# Designing a Minibinder Against 3-Dehydroquinate Dehydratase

The target is a bacterial 3-dehydroquinate dehydratase.

Target sequence: MRILIINGPNLELTGRREPAHYGTASLSEIEAELRKWAEKWSEESGKPLELEFFQSNSEGELVNKLNSAHKGFDGVVINPGGLTHYSLALRDSIAALPIPKVEVHMSNLFAREPFRRRSVTAPVTNGVICGFGKESYLLALTWLVEKGHDTGR

Starting binder sequence: GPEMVKIVIEFERKDGGKVEITVRVFYRDGKVAAVAVQLKVSNPLDMVLDIDVDKDDNVTIRVEDKDGDEVTVEIDPDGNVTVTIN

A model of the two together, with the target as the first chain:
Amino acid sequence: MRILIINGPNLELTGRREPAHYGTASLSEIEAELRKWAEKWSEESGKPLELEFFQSNSEGELVNKLNSAHKGFDGVVINPGGLTHYSLALRDSIAALPIPKVEVHMSNLFAREPFRRRSVTAPVTNGVICGFGKESYLLALTWLVEKGHDTGR
Amino acid sequence: GPEMVKIVIEFERKDGGKVEITVRVFYRDGKVAAVAVQLKVSNPLDMVLDIDVDKDDNVTIRVEDKDGDEVTVEIDPDGNVTVTIN
């Protein structure tokens, strides 16, 4: 199984800028934790689990990556960053994905601005998880590797 | 207070489409720590989702579409739930 973990604008600043919004963990720390979890899951399940990580500040690069994701991946975890609030181009690319996709946000619930609470991308995904910091990614990954058979989770 | 609140809402859109919304709110030390929302809907492209947690740990989830369908889920710190469907 191959899962794409894709991060939008400014998420390379995680752990450095506005900890209340991005949390305290860097993307490299999150990647290391997810890879360690995937190795353990593979060992315990007897099934291969490969992760690929992609981050861009470019809407166009994110769109291109998503539009080709079905050729190499069985699922997507996406943190669209600020694009979640307004990007119809990204929304359309997510909606066109024929593979499972989960939206995540690390956001500290106490620091959210009112206009940053609306999402145009989340409705076209299988679900959205926010407020767990780095653990939002792990929860999304867990759901994807179980193929979403239990949608009541 | 509660450690987790789970709500499942089912409703029918004006176009006859069915929607299932599952909301989970997770608490730590009496405060909202995280929110997860799952939407099962046949045509999500005209839908918008709002998630709000205020300073008093009141959670509001709002789902709406272009046809005026609207579902609001409000969860207070005691775990009381109010659902409004228009």

Every structure and every outcome below is a model's computed view of the interface; none of it was measured in a lab.

## R24Y/Q38H/P44Y/L49D

This variant of the starting design sent computed binding down sharply, so the starting design remained the template. In the template, the binder's Arg24 used its side chain to hydrogen-bond to the backbone of the target's Gly152 and Arg153, while Pro44 and Leu49 rested against Pro123. Gln38 made only light contact. With all four mutations in place, the model no longer gave a trustworthy placement for the binder, so the new contacts can't be read. Asp49 probably contributed, since it put a charge where a greasy leucine had met a proline, but the four changes were never separated.

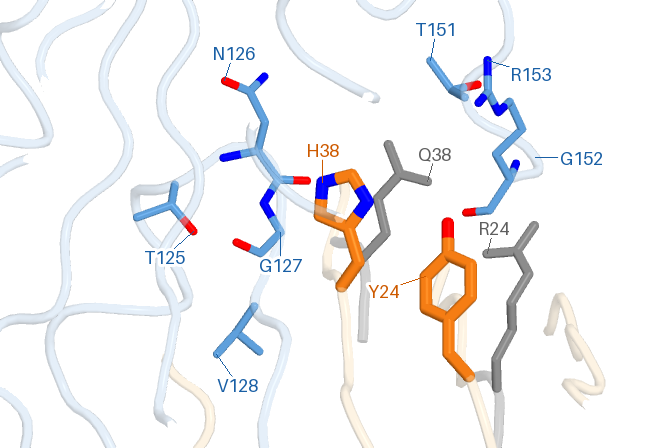
Q38H and R24Y near target residues Thr125 to Val128 and Thr151 to Arg153, with the variant laid onto the earlier design's pose; old side chains are gray, new ones orange and the target's residues blue. These views use one predicted model apiece and draw its polar contacts as dashes; the text goes by what most predictions agree on, which may be fewer bonds.

## A36I/V37I/V41I/E64D

Computed binding went up with this variant, and all four mutations were carried forward into a new template. Residues 36, 37 and 41 lie on the binder's third strand. Ala36 had made only slight contact with the target, whereas Ile36 packed against Ile129 and Phe132. Ile41 picked up contact with Pro123, and Ile37 kept its strand-to-strand backbone hydrogen bond with Val128. Asp64 lost the salt bridge that Glu64 had formed with the target's Arg118, so that change had a visible cost. The likely gain was the extra hydrophobic surface, though the mutations came as a set.

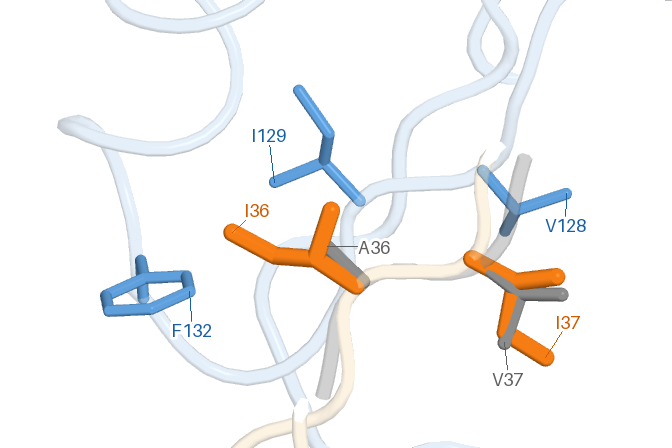
A36I and V37I beside the target's Val128, Ile129 and Phe132.

## I41E/M47F/L49F

This combination was computed to be unfavorable, and the template stayed as it was. Ile41 had packed on the target's Pro123; Glu41 made no steady contact. In the loop, Met47 had given a backbone hydrogen bond to Arg91, which was lost with Phe47, as were the neighboring ones from Pro44 and Leu45. Phe49 still packed on Ala122 and Pro123 but no longer paired its backbone with Ser119. A plausible reason is that the bulkier aromatic rings disturbed the backbone contacts around them, although the model doesn't show which mutation was responsible.

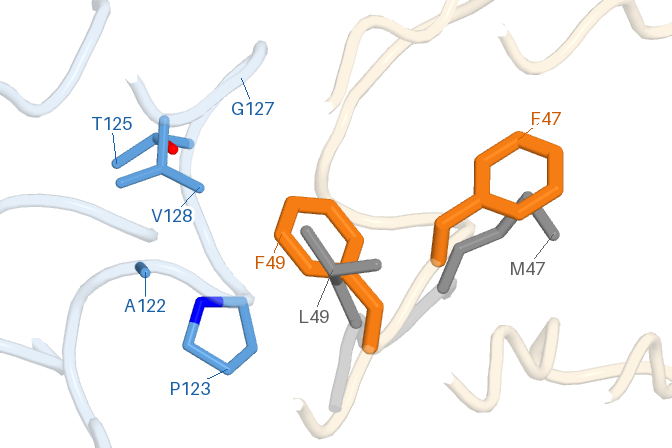
L49F and M47F near the target's Ala122, Pro123, Thr125, Gly127 and Val128, with the old binder laid onto the new pose.

## A34E/I37V/I41M/L45F

Here too computed binding went down, and none of the four mutations was kept. Ala34, on the third strand, had packed on the target's Gly131 and Phe132. Glu34 reached further: its side chain hydrogen-bonded to the backbone of Gly131 and to Ser136, but it also sat close to Glu135, another negative charge. Contacts with Phe132 from Phe26 and Ile36 disappeared. Phe45 kept the contacts of Leu45, Val37 kept its backbone pairing, and Met41 touched Pro123 only lightly. Repulsion between the two glutamates may have offset the new hydrogen bonds.

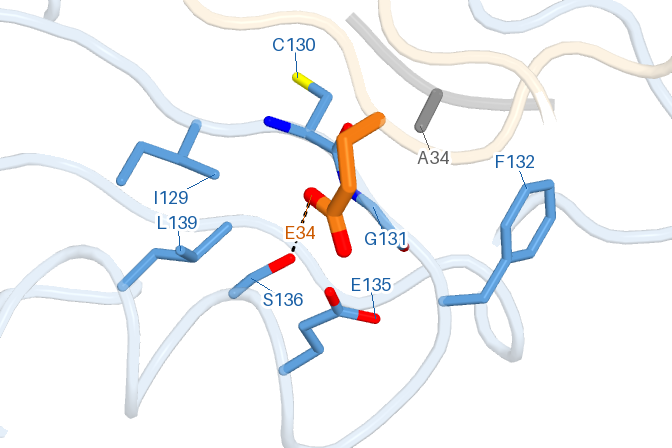
A34E among the target's Ile129, Cys130, Gly131, Phe132, Glu135, Ser136 and Leu139.

## F11Y/V35I/L45N

Computed binding rose with this variant, which became the new template with all three mutations. Residue 11, on the first strand, had no steady contact with the target before or after. Ile35 preserved the backbone pairing with Cys130 that Val35 had made. In the loop, Asn45 gave up packing on the target's Ala95 but kept its backbone hydrogen bond to Arg91. Nearby, Pro44 and Met47 now packed on Pro123, and Val53 gained a backbone hydrogen bond with Phe110. Those gains fit the better prediction, but they can't be assigned to any one of the three changes.

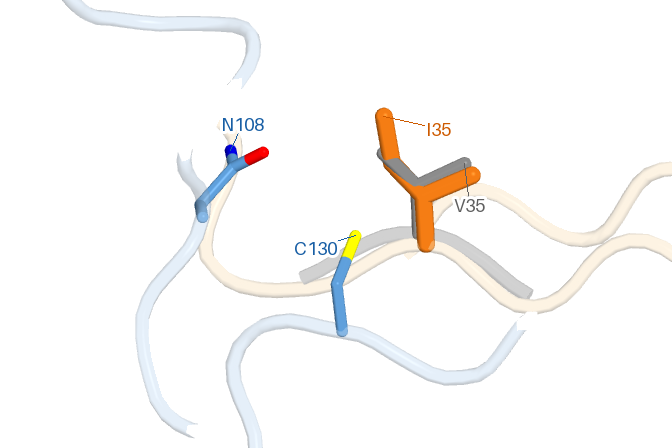
V35I beside the target's Asn108 and Cys130.

## V32G/I35A/I36Q/I41W

Computed binding fell steeply, and the template was unchanged. Gly32 made the same faint contact with Asn108 as Val32 had, and Ala35 retained the backbone pairing with Cys130. Gln36, however, kept only Ile129 and lost the target's Phe132. Trp41 did well locally, packing on Pro123 and hydrogen-bonding to its backbone through the side chain, yet Pro44 and Met47 lost their own contacts with that proline. A polar glutamine in a greasy spot is one likely contributor, alongside the smaller side chains at 32 and 35.

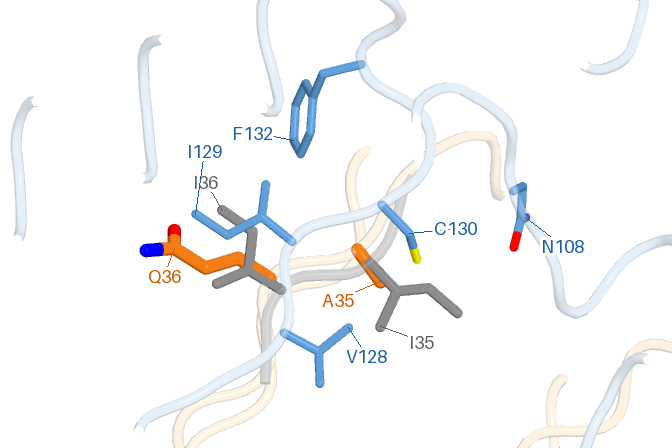
I35A and I36Q near the target's Asn108, Val128, Ile129, Cys130 and Phe132.

## L39Q

This single mutation was computed to be unfavorable, so Leu39 stayed. The residue sits on the third strand, where its backbone paired with the target's Asn126 and its side chain packed on Gly127. Gln39 kept the pairing and added side-chain hydrogen bonds to the backbone of Ala122 and Thr125, but the packing on Gly127 was gone. Because nothing else changed, the drop belongs to this substitution. It suggests that a hydrophobic side chain was worth more here than the additional polar contacts.

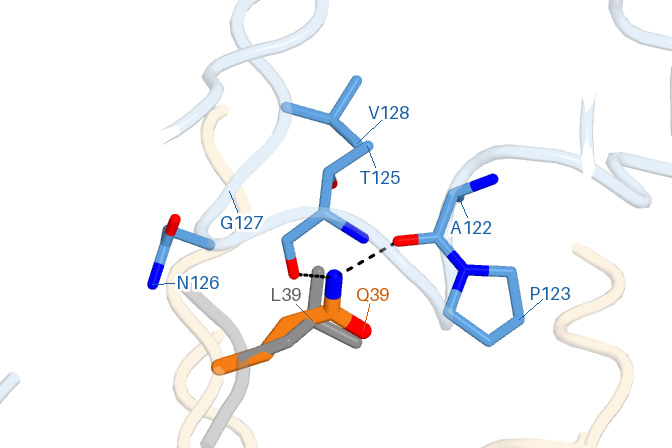
L39Q with the target's Ala122, Pro123, Thr125, Asn126, Gly127 and Val128.

## F26P/I41A/D46F/I51L

Computed binding dropped heavily for this variant, and the template held. Pro26 still touched the target's Phe132, and Phe46 made no more of Arg91 than Asp46 had. Ala41 was too short to keep Ile41's contact with Pro123. On the fourth strand, Leu51 kept its backbone bond with Arg117 but lost the packing of Ile51 on Phe110. Val53, close by, also lost its backbone bond with Phe110 and its packing on Ala111. Lost hydrophobic contact probably mattered, but the size of the fall can't be pinned on one position.

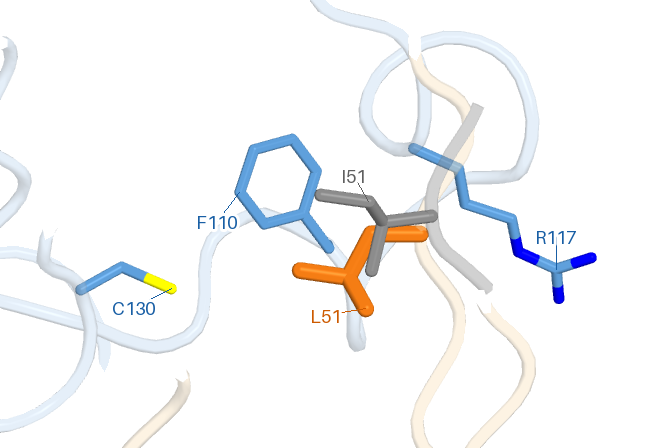
I51L beside the target's Phe110, Arg117 and Cys130.

## A34I/I35L/L39G/P44A

Another large fall in computed binding followed from this set, and the template was retained. Its Ala34 packed on the target's Gly131 and Phe132, Ile35 paired with Cys130, Leu39 paired with Asn126 and packed on Gly127, and Pro44 packed on Pro123 and Val124. For the variant, the model offered no reliable arrangement, so the fate of those contacts is unknown. Gly39 removed a side chain altogether, which may well have hurt, given that Gln39 alone had already lowered the prediction.

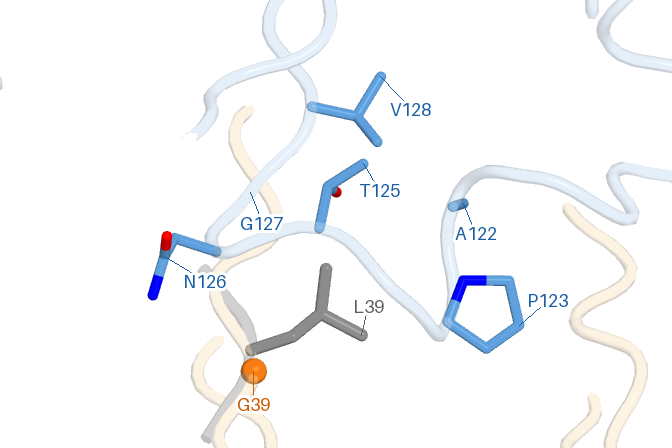
L39G with the target's Ala122, Pro123, Thr125, Asn126, Gly127 and Val128.

## V48A/L49I/I51A

These three fourth-strand mutations lowered computed binding, and the template was kept. Each new residue held the contacts of the old one: Ala48 packed on the target's Arg118, Ile49 paired with Ser119 and packed on Pro123, and Ala51 paired with Arg117 and packed on Phe110. Nearby, Val53 let go of Phe110 while Ile37 picked it up. The contacts therefore explain little of the result. Alanine's smaller size at 48 and 51 may have left less buried surface, but that is only an inference.

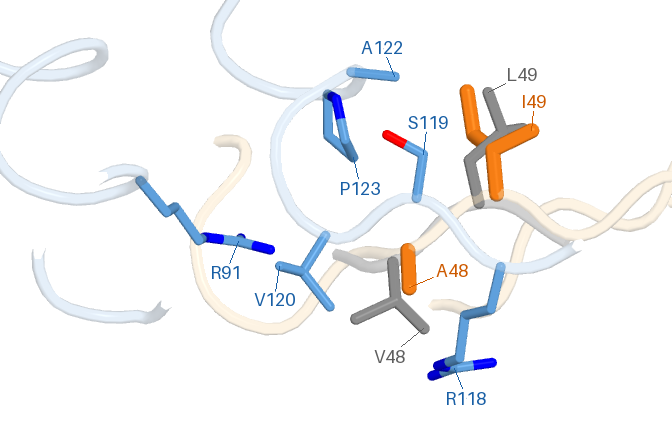
L49I and V48A near the target's Arg91, Arg118, Ser119, Val120, Ala122 and Pro123.

## F26W/I41V/L49P

The prediction turned much worse with this variant, leaving the template in place. Phe26 on the second strand had packed on the target's Phe132, Ile41 on Pro123, and Leu49 had both packed on Pro123 and paired its backbone with Ser119. The model could not settle on a pose for the changed binder. Proline has no backbone NH to donate in a hydrogen bond and is generally poorly tolerated within strands, so Pro49 is a reasonable suspect. The other two mutations can't be cleared, however.

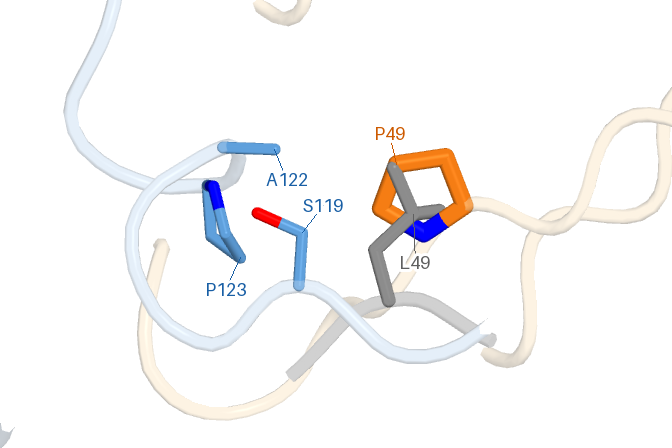
L49P beside the target's Ser119, Ala122 and Pro123.

## I36L/I51L/V53I

Computed binding went down, and the three residues of the template remained. Leu36 still packed on the target's Ile129 but lost Phe132. Leu51 this time kept both the packing on Phe110 and the pairing with Arg117. Ile53 shifted its packing to Asn108 and Ala111 and lost both the backbone bond and the packing that Val53 had with Phe110. A new backbone hydrogen bond from Ala33 to Asn108 did not make up the difference. Even swaps between similar greasy side chains appeared to matter here, perhaps through shape.

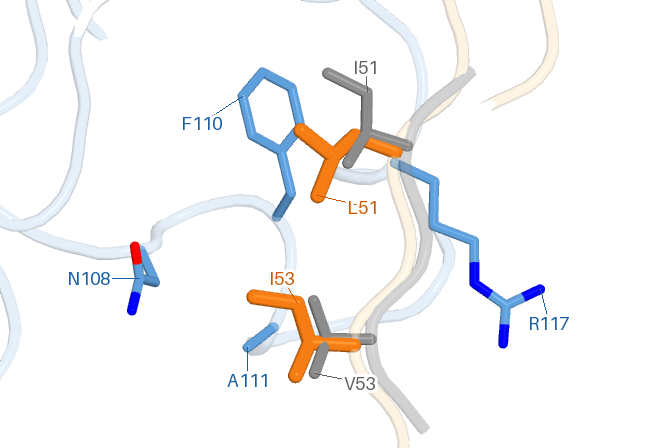
V53I and I51L among the target's Asn108, Phe110, Ala111 and Arg117.

## I36E/I37Y/L39I/L49I

This set was computed to be strongly unfavorable, and the template did not change. Three of the positions lie on the third strand: Ile36 packed on the target's Ile129 and Phe132, Ile37 paired with Val128, and Leu39 paired with Asn126. Leu49, on the fourth, paired with Ser119. The variant's pose was too uncertain to compare contacts. Glu36 is the likeliest problem, because it would place a negative charge in a hydrophobic patch, though Tyr37 was also a considerable increase in size.

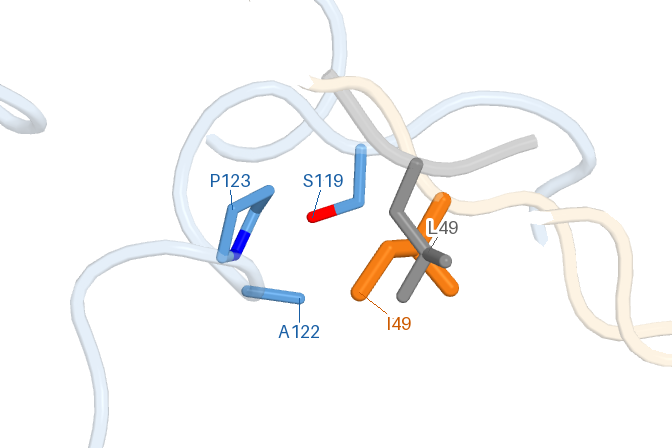
L49I beside the target's Ser119, Ala122 and Pro123.

## F26I/V32I/I36M/L49M

Computed binding again fell a long way, and the template carried on. Met36 and Met49 reproduced the listed contacts of the residues they replaced, and Ile32 touched the target's Asn108 as lightly as Val32 had. The clearest local change was at 26, where Ile26 only grazed Phe132 after Phe26 had packed on it. Losing an aromatic ring next to that phenylalanine may have been costly. Pro44's packing on Pro123 and Val53's backbone bond with Phe110 vanished as well, so the cause remains shared.

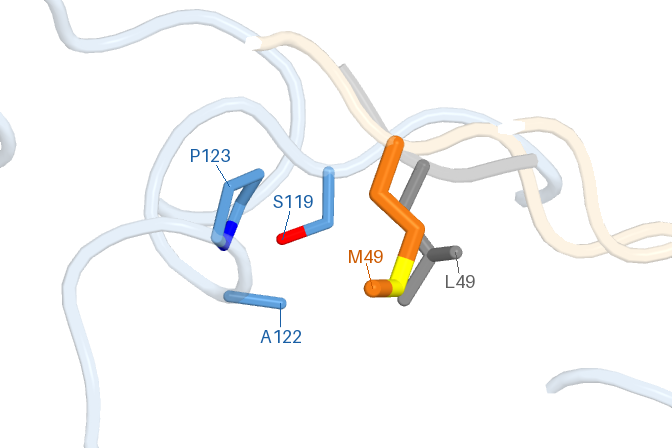
L49M beside the target's Ser119, Ala122 and Pro123.

## I51Y

Tested alone, this mutation brought computed binding down, and Ile51 was kept. Tyr51 still packed on the target's Phe110 and paired with Arg117, and it added contact with Ser119. Against that, Val53 lost its backbone bond with Phe110, and the binder's Arg62 came near Arg118, a like charge. Tyrosine is larger than isoleucine and carries a polar hydroxyl, so it probably suited this greasy position less well despite its wider reach.

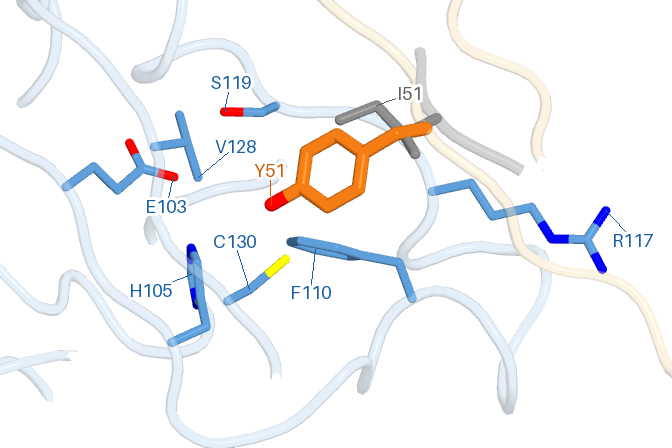
I51Y among the target's Glu103, His105, Phe110, Arg117, Ser119, Val128 and Cys130.

## I51V

Computed binding was essentially unchanged by this mutation, and the template kept Ile51. Val51 packed on the target's Phe110 and paired with Arg117 just as isoleucine had. Elsewhere, Pro44 lost Pro123, Val53 lost its backbone bond with Phe110, and Asp64 lost a salt bridge with Arg118, while Arg62 again approached that arginine. Those losses did not register in the outcome. Valine and isoleucine are close in size and both greasy, which may be why they were interchangeable here.

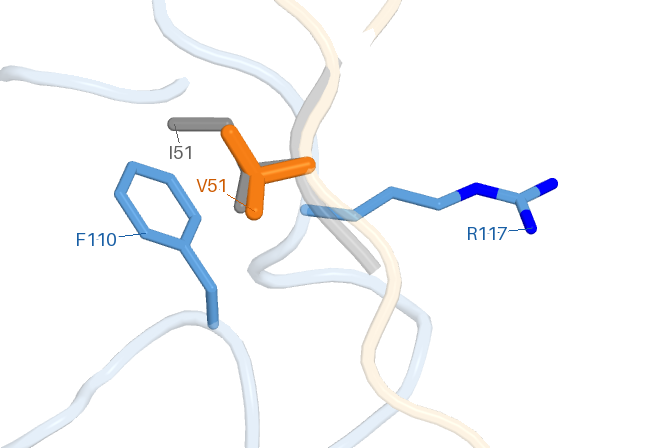
I51V beside the target's Phe110 and Arg117.

## A33T

This single mutation was computed to be favorable, and Thr33 joined the template. Residue 33 sits on the third strand, where alanine had only brushed the target's Asn108 and Gly131. Threonine did the same, so the listed contacts don't explain the improvement. It is larger and more polar than alanine, which may suit the edge of the interface, but the model shows no new hydrogen bond to support that idea.

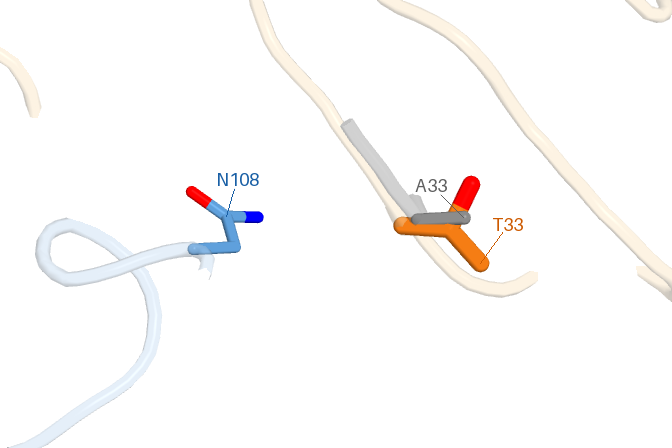
A33T beside the target's Asn108.

## The final design

The overall best was the last template, with F11Y, A33T, V35I, A36I, V37I, V41I, L45N and E64D relative to the start. Its computed binding was far better than the starting design's, and its predicted interface was confident.

Final binder sequence: GPEMVKIVIEYERKDGGKVEITVRVFYRDGKVTAIIIQLKISNPNDMVLDIDVDKDDNVTIRVDDKDGDEVTVEIDPDGNVTVTIN

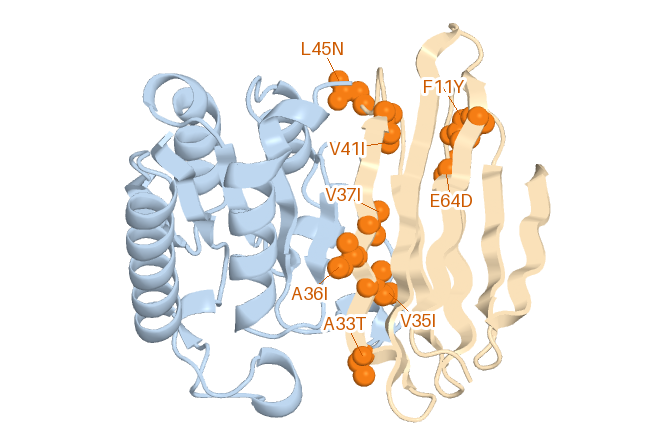
The whole final complex, with the target pale blue, the binder pale orange and the side chains that differ from the start shown as orange spheres.

## What this target wants from a binder

The predictions favor a binder whose third and fourth strands pair with the target's backbone while greasy side chains fill the space around them. On the third strand, isoleucine at 35, 36 and 37 belonged to the improved designs. Position 36 faces the target's Ile129 and Phe132, and glutamine, glutamate, leucine and methionine there all appeared in weaker predictions, though always with other changes. Leucine at 39 has firmer support, since glutamine alone was unfavorable. Threonine at 33 is equally well isolated, even if its benefit is unexplained.

On the fourth strand, position 51 favors a medium-sized greasy residue: isoleucine and valine were predicted to be equivalent, and tyrosine was worse. Leucine at 49 outlasted every replacement, but none was tested alone. Phenylalanine at 26, against the target's Phe132, comes with the same caution. Asp50 forms a modelled salt bridge with Arg118, and Asp52 lies against Arg117; negative charge makes sense beside these arginines, although neither aspartate was varied.

The loop at 44 to 47 meets Pro123 and holds Arg91 through backbone hydrogen bonds, which asparagine at 45 preserved. What the predictions advise against is polar or charged side chains facing the greasy patches, a negative charge near Glu135, and proline within the pairing strands. They also caution that an extra hydrogen bond may not repay lost hydrophobic packing.